Client: The target is an AP complex mu/sigma subunit domain-containing protein from Pentapetalae.

Target sequence: MLQCIFLLADNGAVILEKQLTGHRVDRSICDWFWDHVISQGDSFKSMPVIASPTHYIFQIVRAGITFLACTQVEMPPLMGIEFLCRVADILADYLGELNEDLIKDNFVIVYEVFHVLCQALFQLLFFSNLF

Starting antibody Fv: VH: EVQLVESGGGLVQPGGSLRLSCAASGFTFSDYDMNWVRQAPGKGLEWVSWISYDGSRIYYADSVKGRFTISRDNAKNSLSLQMNSLRDEDTAVYYCARTQYYDDFAAFDVWGQGTTVTVSS VL: DIQMTQSPSSVSASVGDRVTITCRASQGIFIYLAWYQQKPGKAPKFLIYAASNLQSGVPSRFSGSGSGTDFTLTISSLQPEDFATYYCLQEYSKPYTFGGGTKVEIK

Here is the predicted structure of the unmutated complex.
């Protein structure tokens, strides 16, 4: 059961956030991720699943944007990754391309689409395929 | 009516201790993250501390870390701030404030009227 | 820590004037910014969340804008009840930090 999703800029700053459950995950998880994963090792080699002290983190990178999804329970990694890939694909389709500047320049509209998209995908996956 | 009422302010000497309380009414206290915010005489607002709705996560401003302890009692609808090793710069009106979430964004939507803490010899 | 710089520190204005208050963050905070109004001897009152979204009951003469580092609160036609001090608050990361405040005074 995914708790949240974050989109990070190429400097690690949070661009977009959606809390999927009532158990909010603080943005400090993104700072931990950036300090311990991106800044410490192979910066171009993405690990799809990372274990932090508090959560499992799923990640993908698209066009220099890092997508994170967090969970406190072990779940099939492909479900977390598939969720992120679908979010990225639909945002790219909506914007014409996935681009940090397009997100920032159109933030109000992009946030509204992102909010609806994440909620719909979570309900679809949670209701039909996850328990 | 949604209401927050602070109490426990007073005069204390440098190095002393004081415990502030915030009584909540008119809403389900255990659903809300809570804050302490202070304002020195003639100065601006300064965020002091935050506690999650269940008390499991806590943050402090650097100026008060190690000296102040935020806590909550959801059964009694109360928020507390234990202030130790008080300094002159801790002199302020102390407000409790409720965090309201608007999707993924927040604001302090309900504030108390404040309680005054004066630290002087 | 993210520092918030408000300007001007005070402004003298007449009823009906357009007033613009700015807030600048020391690093990008995207739109994680709220605005508050405070009258003397009173607790602050919440006005705007996420840089631009008015709280229910806030008059439409108030508007907010900005993203990243530069943010603006505008009062399109100042009313007698709008004479107060205004604060921005970044909610991007803890510790949360307020701007220094802008006092709107009668001219």
């Amino acid at each position: 059961m995914l708790q949240c999703i974050f989109l990070l800029a190429d400097n690690g700053a949070v661009i977009l956030e959606k809390q999927l459950t009532g158990h909010r995950v603080d943005r400090s998880i993104c700072d931990w991720f950036w300090d311990h994963v991106i800044s410490q090792g192979d910066s171009f080699k993405s690990m799809p699943v990372i274990a932090s002290p508090t959560h499992y983190i799923f990640q993908i990178v698209r066009a220099g944007i890092t997508f994170l999804a967090c969970t406190q329970v072990e779940m099939p990694p492909l479900m977390g990754i598939e969720f992120l890939c679908r979010v990225a694909d639909i945002l790219a389709d909506y914007l014409g391309e996935l681009n940090e500047d397009l997100i920032k320049d159109n933030f109000v509209i992009v946030y509204e689409v992102f909010h609806v998209l994440c909620q719909a995908l979570f309900q679809l996956l949670f209701f039909s395929n996850l328990f | 009516e949604v209401q927050l009422v602070e109490s426990g302010g007073g005069l204390v000497q440098p190095g002393g201790s004081l415990r502030l309380s915030c009584a909540a009414s008119g809403f389900t206290f255990s659903d809300y993250d809570m804050n302490w915010v202070r304002q020195a005489p003639g100065k601006g607002l300064e965020w002091v501390s935050w506690i999650s709705y269940d008390g499991s996560r806590i943050y402090y401003a650097d100026s008060v870390k190690g000296r102040f302890t935020i806590s909550r009692d959801n059964a009694k609808n109360s928020l507390s701030l234990q202030m130790n090793s008080l300094r002159d710069e801790d002199t302020a009106v102390y407000y409790c404030a409720r965090t309201q979430y608007y999707d993924d964004f927040a604001a302090f939507d309900v504030w108390g009227q404040g309680t005054t803490v004066t630290v002087s010899s | 820590d993210i520092q918030m710089t408000q300007s001007p520190s005070s402004v003298s204005a007449s009823v009906g004037d357009r007033v613009t208050i700015t807030c600048r963050a020391s690093q990008g905070i995207f739109i994680y910014l709220a605005w508050y109004q405070q009258k003397p001897g009173k607790a602050p009152k919440f006005l705007i969340y996420a840089a631009s979204n008015l709280q229910s009951g806030v008059p439409s003469r108030f508007s907010g804008s900005g993203s990243g580092t530069d943010f603006t609160l505008t009062i399109s036609s100042l009313q007698p009840e709008d004479f107060a001090t205004y604060y921005c608050l970044q909610e991007y990361s803890k510790p949360y930090t307020f701007g220094g405040g802008t006092k709107v005074e009668i001219k």

Consultant: The structures and binding effects here are all model predictions, so experiments might show something different.

Client: The first round changes VL Glu91 to Leu, numbering sequentially along each chain. This CDR-L3 residue hydrogen-bonds through its backbone to target Arg27. Does the change reduce predicted affinity?

Consultant: No, it leaves it about as is, and the starting sequence remains the working design. Leu91 has no consistent target contact, while VL Phe30 shifts from target Ile15 to Tyr111. The glutamate side chain probably contributes little.

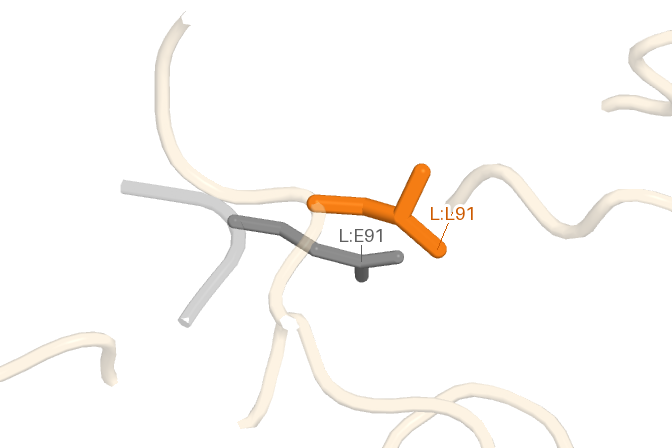
VL Glu91 to Leu, with the old side chain gray and the new one orange; target residues, blue in close-ups, are too distant to appear. The close-ups each come from a single predicted structure, whose polar contacts are dashed; some don't hold up in repeat predictions, and the text doesn't count them.

Client: VH Arg57, in CDR-H2, only grazes target Arg24 and Asp26. What would you anticipate from Arg57 to Asn?

Consultant: A large improvement in predicted binding, and this becomes the working design. Asn57 rests against target Asp26 and hydrogen-bonds to Ser28. In CDR-H3, VH Asp104 adds a backbone hydrogen bond to target Tyr111, and VH Phe105 meets target Phe107. A short, neutral amide seems to fit this polar patch better, and may relieve repulsion from target Arg24.

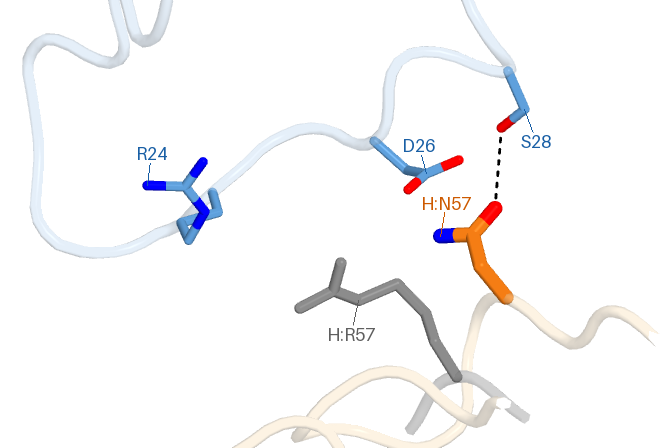
VH Arg57 to Asn, with target Arg24, Asp26 and Ser28.

Client: VH Asp104 forms a salt bridge with target Lys18 and hydrogen-bonds to Tyr111 and the Gln19 backbone, but lies against the like-charged Glu17. Is the Asp104 to Ser variant predicted to bind more strongly than the working design?

Consultant: No, it is predicted to be weaker, so Asp stays. Serine still bonds to target Tyr111 and adds a backbone bond to Arg27, but loses Lys18 and Gln19. Those links apparently outweigh any repulsion from Glu17.

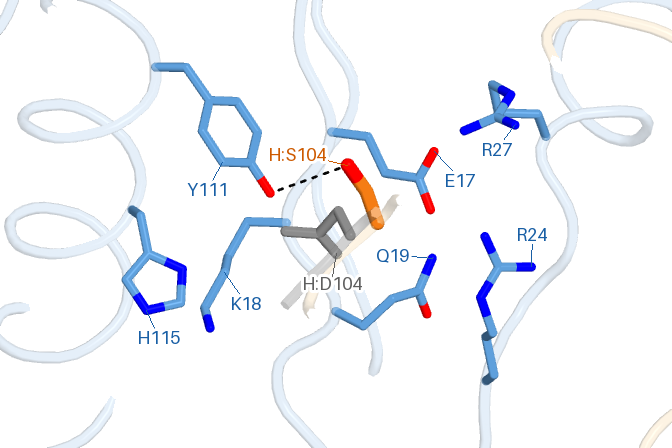
VH Asp104 to Ser, with target Glu17, Lys18, Gln19, Arg27 and Tyr111.

Client: VH Trp50, in CDR-H2, leans against target Asp26. How does Trp50 to Lys stack up against the working design?

Consultant: Far behind it in modelled binding, so Trp stays. Lysine hardly reaches target Asp26, and although VH Tyr59 now touches that residue, VH Phe105 loses target Phe107. The broad ring probably supplies shape and support that a flexible chain cannot, even with a complementary charge.

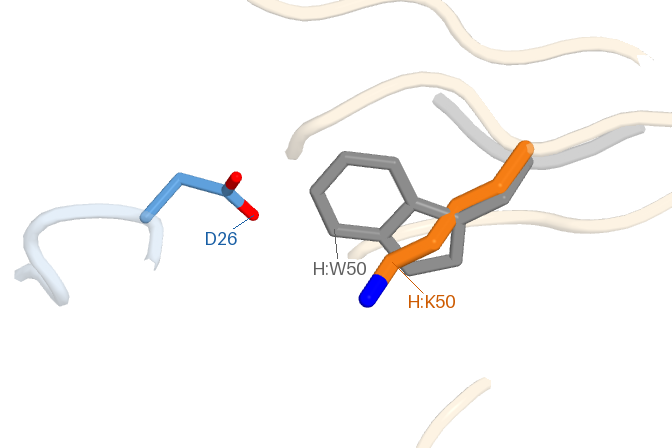
VH Trp50 to Lys, with target Asp26.

Client: VL Lys94, in CDR-L3, forms a salt bridge with that same Asp26. Is Lys94 to Arg likely to gain or lose affinity?

Consultant: It is expected to lose affinity, so Lys stays. Arginine keeps the salt bridge, while the backbone bond from VH Asp104 to target Tyr111 disappears. The bulkier charged group may shift the fit, though the local contacts don't explain the decline.

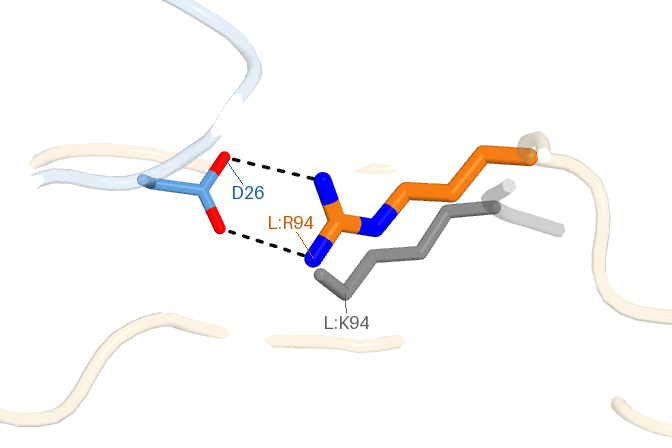
VL Lys94 to Arg, with target Asp26.

Client: VL Phe30, in CDR-L1, nestles against target Ile15, Lys104 and Phe107. Does Phe30 to Arg reduce predicted affinity?

Consultant: Yes, it reduces it sharply, and the change is dropped. The variant cannot be placed reliably on the target, so its contacts are unknown. A positive charge plausibly suits neither this greasy patch nor the neighboring target Lys104.

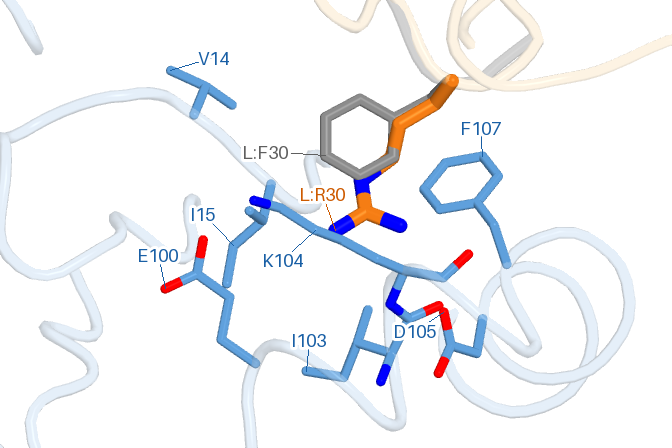
VL Phe30 to Arg, laid onto the earlier design's pose, with target Ile15, Lys104 and Phe107.

Client: Also in CDR-L1, VL Tyr32 lies along target Arg27 and hydrogen-bonds to it. What outcome would you expect from Tyr32 to Val?

Consultant: A steep decline in computed binding, so Tyr stays. No dependable binding arrangement emerges. Valine is short and nonpolar, and probably leaves target Arg27 without either a ring to lie against or a polar partner.

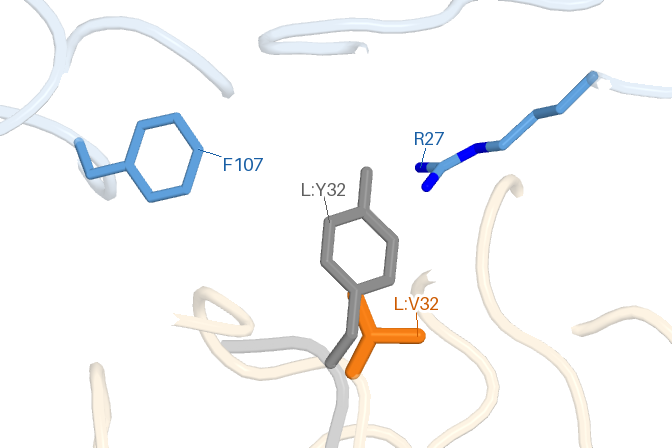
VL Tyr32 to Val, with target Arg27 and Phe107.

Client: This round returns to VH Asp104, among target Glu17, Lys18, Gln19 and Tyr111. Is the Asp104 to Phe variant a stronger binder in the predictions?

Consultant: No, it is predicted to be far weaker and is set aside. Its placement is uncertain, but a phenyl ring cannot reproduce aspartate's salt bridge or side-chain hydrogen bonds, and it may crowd this polar site.

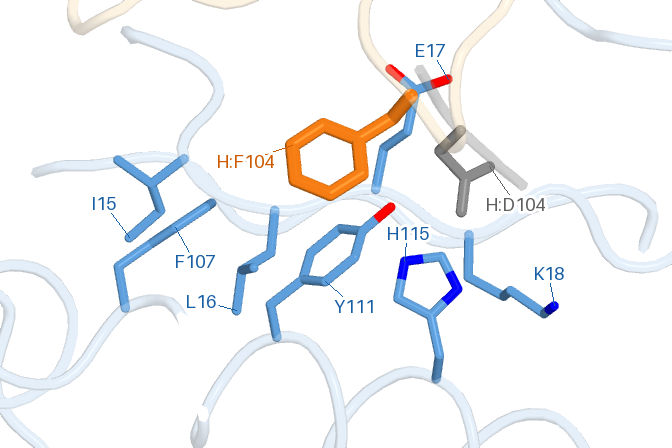
VH Asp104 to Phe, with target Glu17, Lys18, Phe107 and Tyr111.

Client: How does VH Asp104 to Tyr compare with the working design, given aspartate's same links to target Lys18, Gln19 and Tyr111?

Consultant: It falls far behind in predicted binding, again without a trustworthy placement, so Asp stays. Adding a hydroxyl does not rescue the ring. Together with serine and phenylalanine, this suggests that both compact size and negative charge matter here.

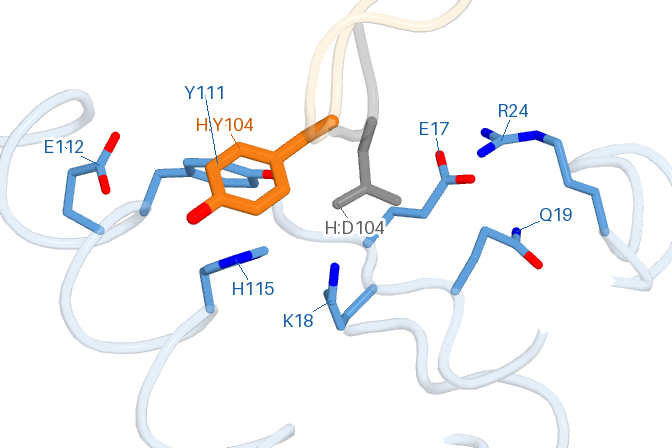
VH Asp104 to Tyr, laid onto the earlier design's pose, with target Glu17, Lys18, Gln19 and Tyr111.

Client: Back at VL Phe30, which touches target Ile15, Lys104 and Phe107, assess whether Phe30 to Leu is likely to gain or lose affinity.

Consultant: It is expected to gain affinity, and it joins VH Asn57 in the working design. Leucine keeps target Ile15 and Phe107 but lets go of Lys104. Among other shifts, VH Asp103 gains a salt bridge to target Lys18 and VL Tyr32 bonds to target Glu17, while VH Asp104 loses its backbone bond to target Tyr111. The patch appears to want a hydrophobic side chain, and a smaller one may let the loops settle better.

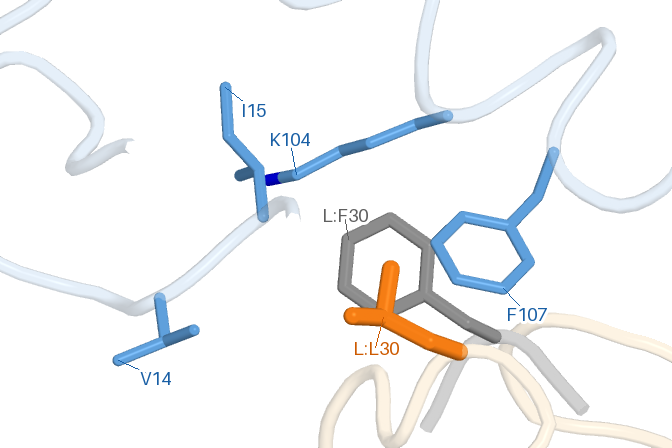
VL Phe30 to Leu, with target Val14, Ile15, Lys104 and Phe107.

Client: VH Asp103, in CDR-H3, has that bridge to target Lys18 and a backbone bond to Arg24. Does Asp103 to Gln lower modelled affinity?

Consultant: No, it leaves it about the same, and the working design keeps Asp. Glutamine gives up the bridge but retains the bond to target Arg24, hydrogen-bonds to Tyr111 and touches His115. The new contacts may offset the lost charge pair.

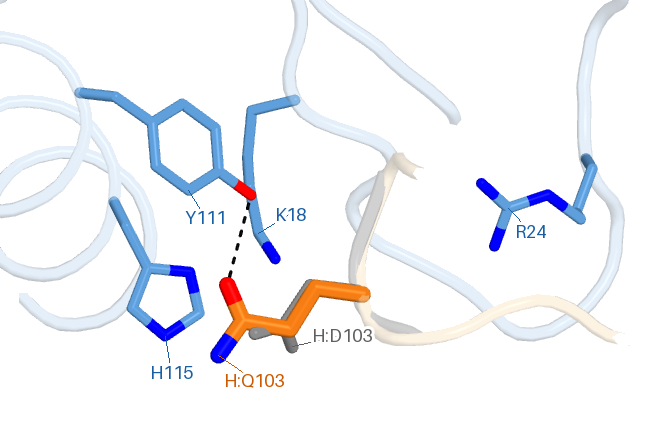
VH Asp103 to Gln, with target Lys18, Arg24, Tyr111 and His115.

Client: VL Tyr32 now hydrogen-bonds to target Glu17 and rests against Arg27. What would you anticipate from Tyr32 to Asp?

Consultant: Essentially no change in predicted binding, so Tyr stays. Aspartate forms a salt bridge with target Arg27. VH Asp104 gains one with target Arg24, while VH Asp103 loses its own with target Lys18. Given the valine result, engaging Arg27 seems to be what counts, whether by ring or by charge.

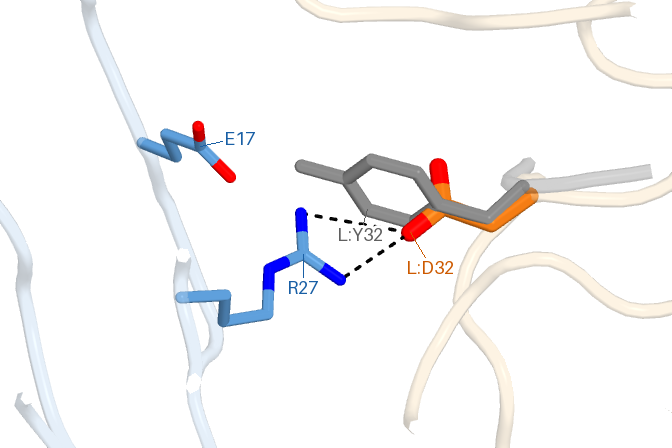
VL Tyr32 to Asp, with target Glu17 and Arg27.

Client: VL Glu91 makes its backbone bond to target Arg27 in this working design too. Is the Glu91 to Gln variant predicted to be stronger?

Consultant: No, about equivalent, so it is not carried forward. Gln91 makes no lasting target contact, and VH Asp103 loses its salt bridge. VL Ile31 now touches target Val108 and VL Tyr92 touches target Arg27, which may compensate.

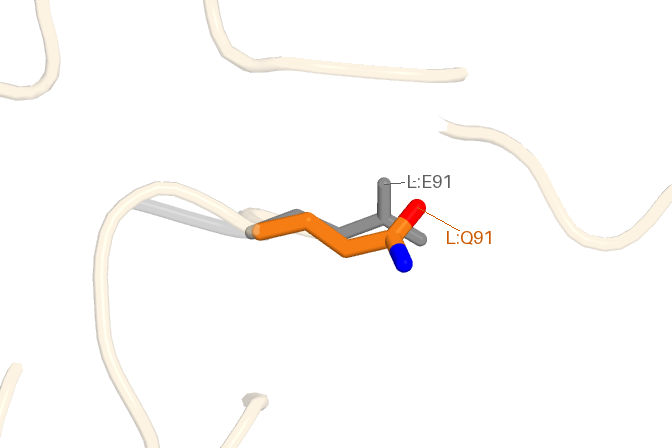
VL Glu91 to Gln, with no target residue near enough to draw.

Client: How does VL Glu91 to Leu stack up on the present working design, starting from that same backbone bond to target Arg27?

Consultant: Roughly level in computed binding, so Glu stays. Leucine has no stable hold on the target, and the surrounding shifts resemble those with glutamine, except that VL Tyr32 also loses its bond to target Glu17. Again, this side chain seems to matter little.

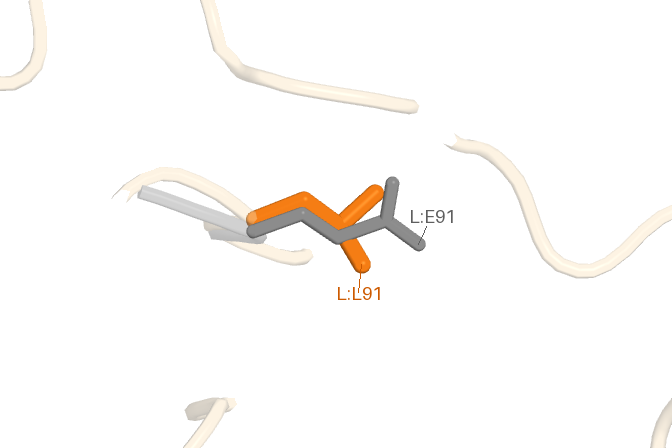
VL Glu91 to Leu, with no target residue close enough to show.

Client: Which design comes out best overall?

Consultant: The one combining VH Arg57 to Asn with VL Phe30 to Leu. It is predicted to bind far better than the start, and its interface is modelled with confidence.

Final sequence: VH: EVQLVESGGGLVQPGGSLRLSCAASGFTFSDYDMNWVRQAPGKGLEWVSWISYDGSNIYYADSVKGRFTISRDNAKNSLSLQMNSLRDEDTAVYYCARTQYYDDFAAFDVWGQGTTVTVSS VL: DIQMTQSPSSVSASVGDRVTITCRASQGILIYLAWYQQKPGKAPKFLIYAASNLQSGVPSRFSGSGSGTDFTLTISSLQPEDFATYYCLQEYSKPYTFGGGTKVEIK

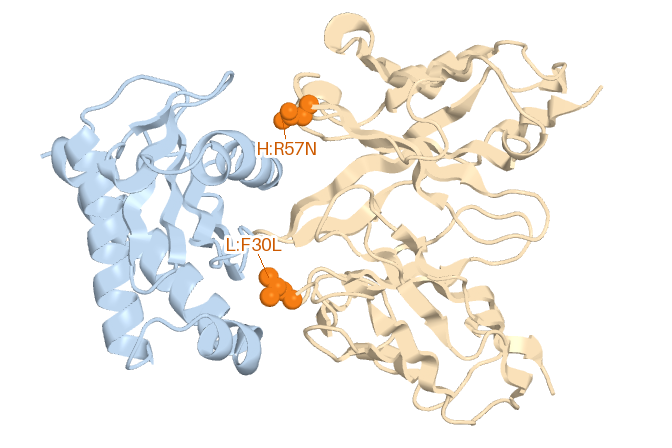
The whole final complex, with the target pale blue, the binder pale orange, and VH Asn57 and VL Leu30 as orange spheres.

Client: What does this target want from a binder?

Consultant: The predictions favor a compact acid at VH 104, facing target Lys18, Gln19 and Tyr111, and a moderately sized hydrophobic residue at VL 30, against target Ile15 and Phe107. VL 32 needs a partner for target Arg27, with Tyr or Asp serving. Around target Asp26 and Ser28, they favor VH Trp50, VL Lys94 and a small neutral amide at VH 57. Asn57 is not among the final model's steady contacts, so part of its benefit may come from removing arginine.

VH Tyr59, Tyr101 and Phe105 and VL Ile31 and Tyr92 also line the interface, though no round tests them. VL 91 and VH 103 tolerate the changes tried without gain. The predictions argue against serine or aromatic rings at VH 104, arginine at VL 30 and valine at VL 32. They also disfavor lysine at VH 50 and arginine at VL 94, even though both offer a charge opposite to target Asp26.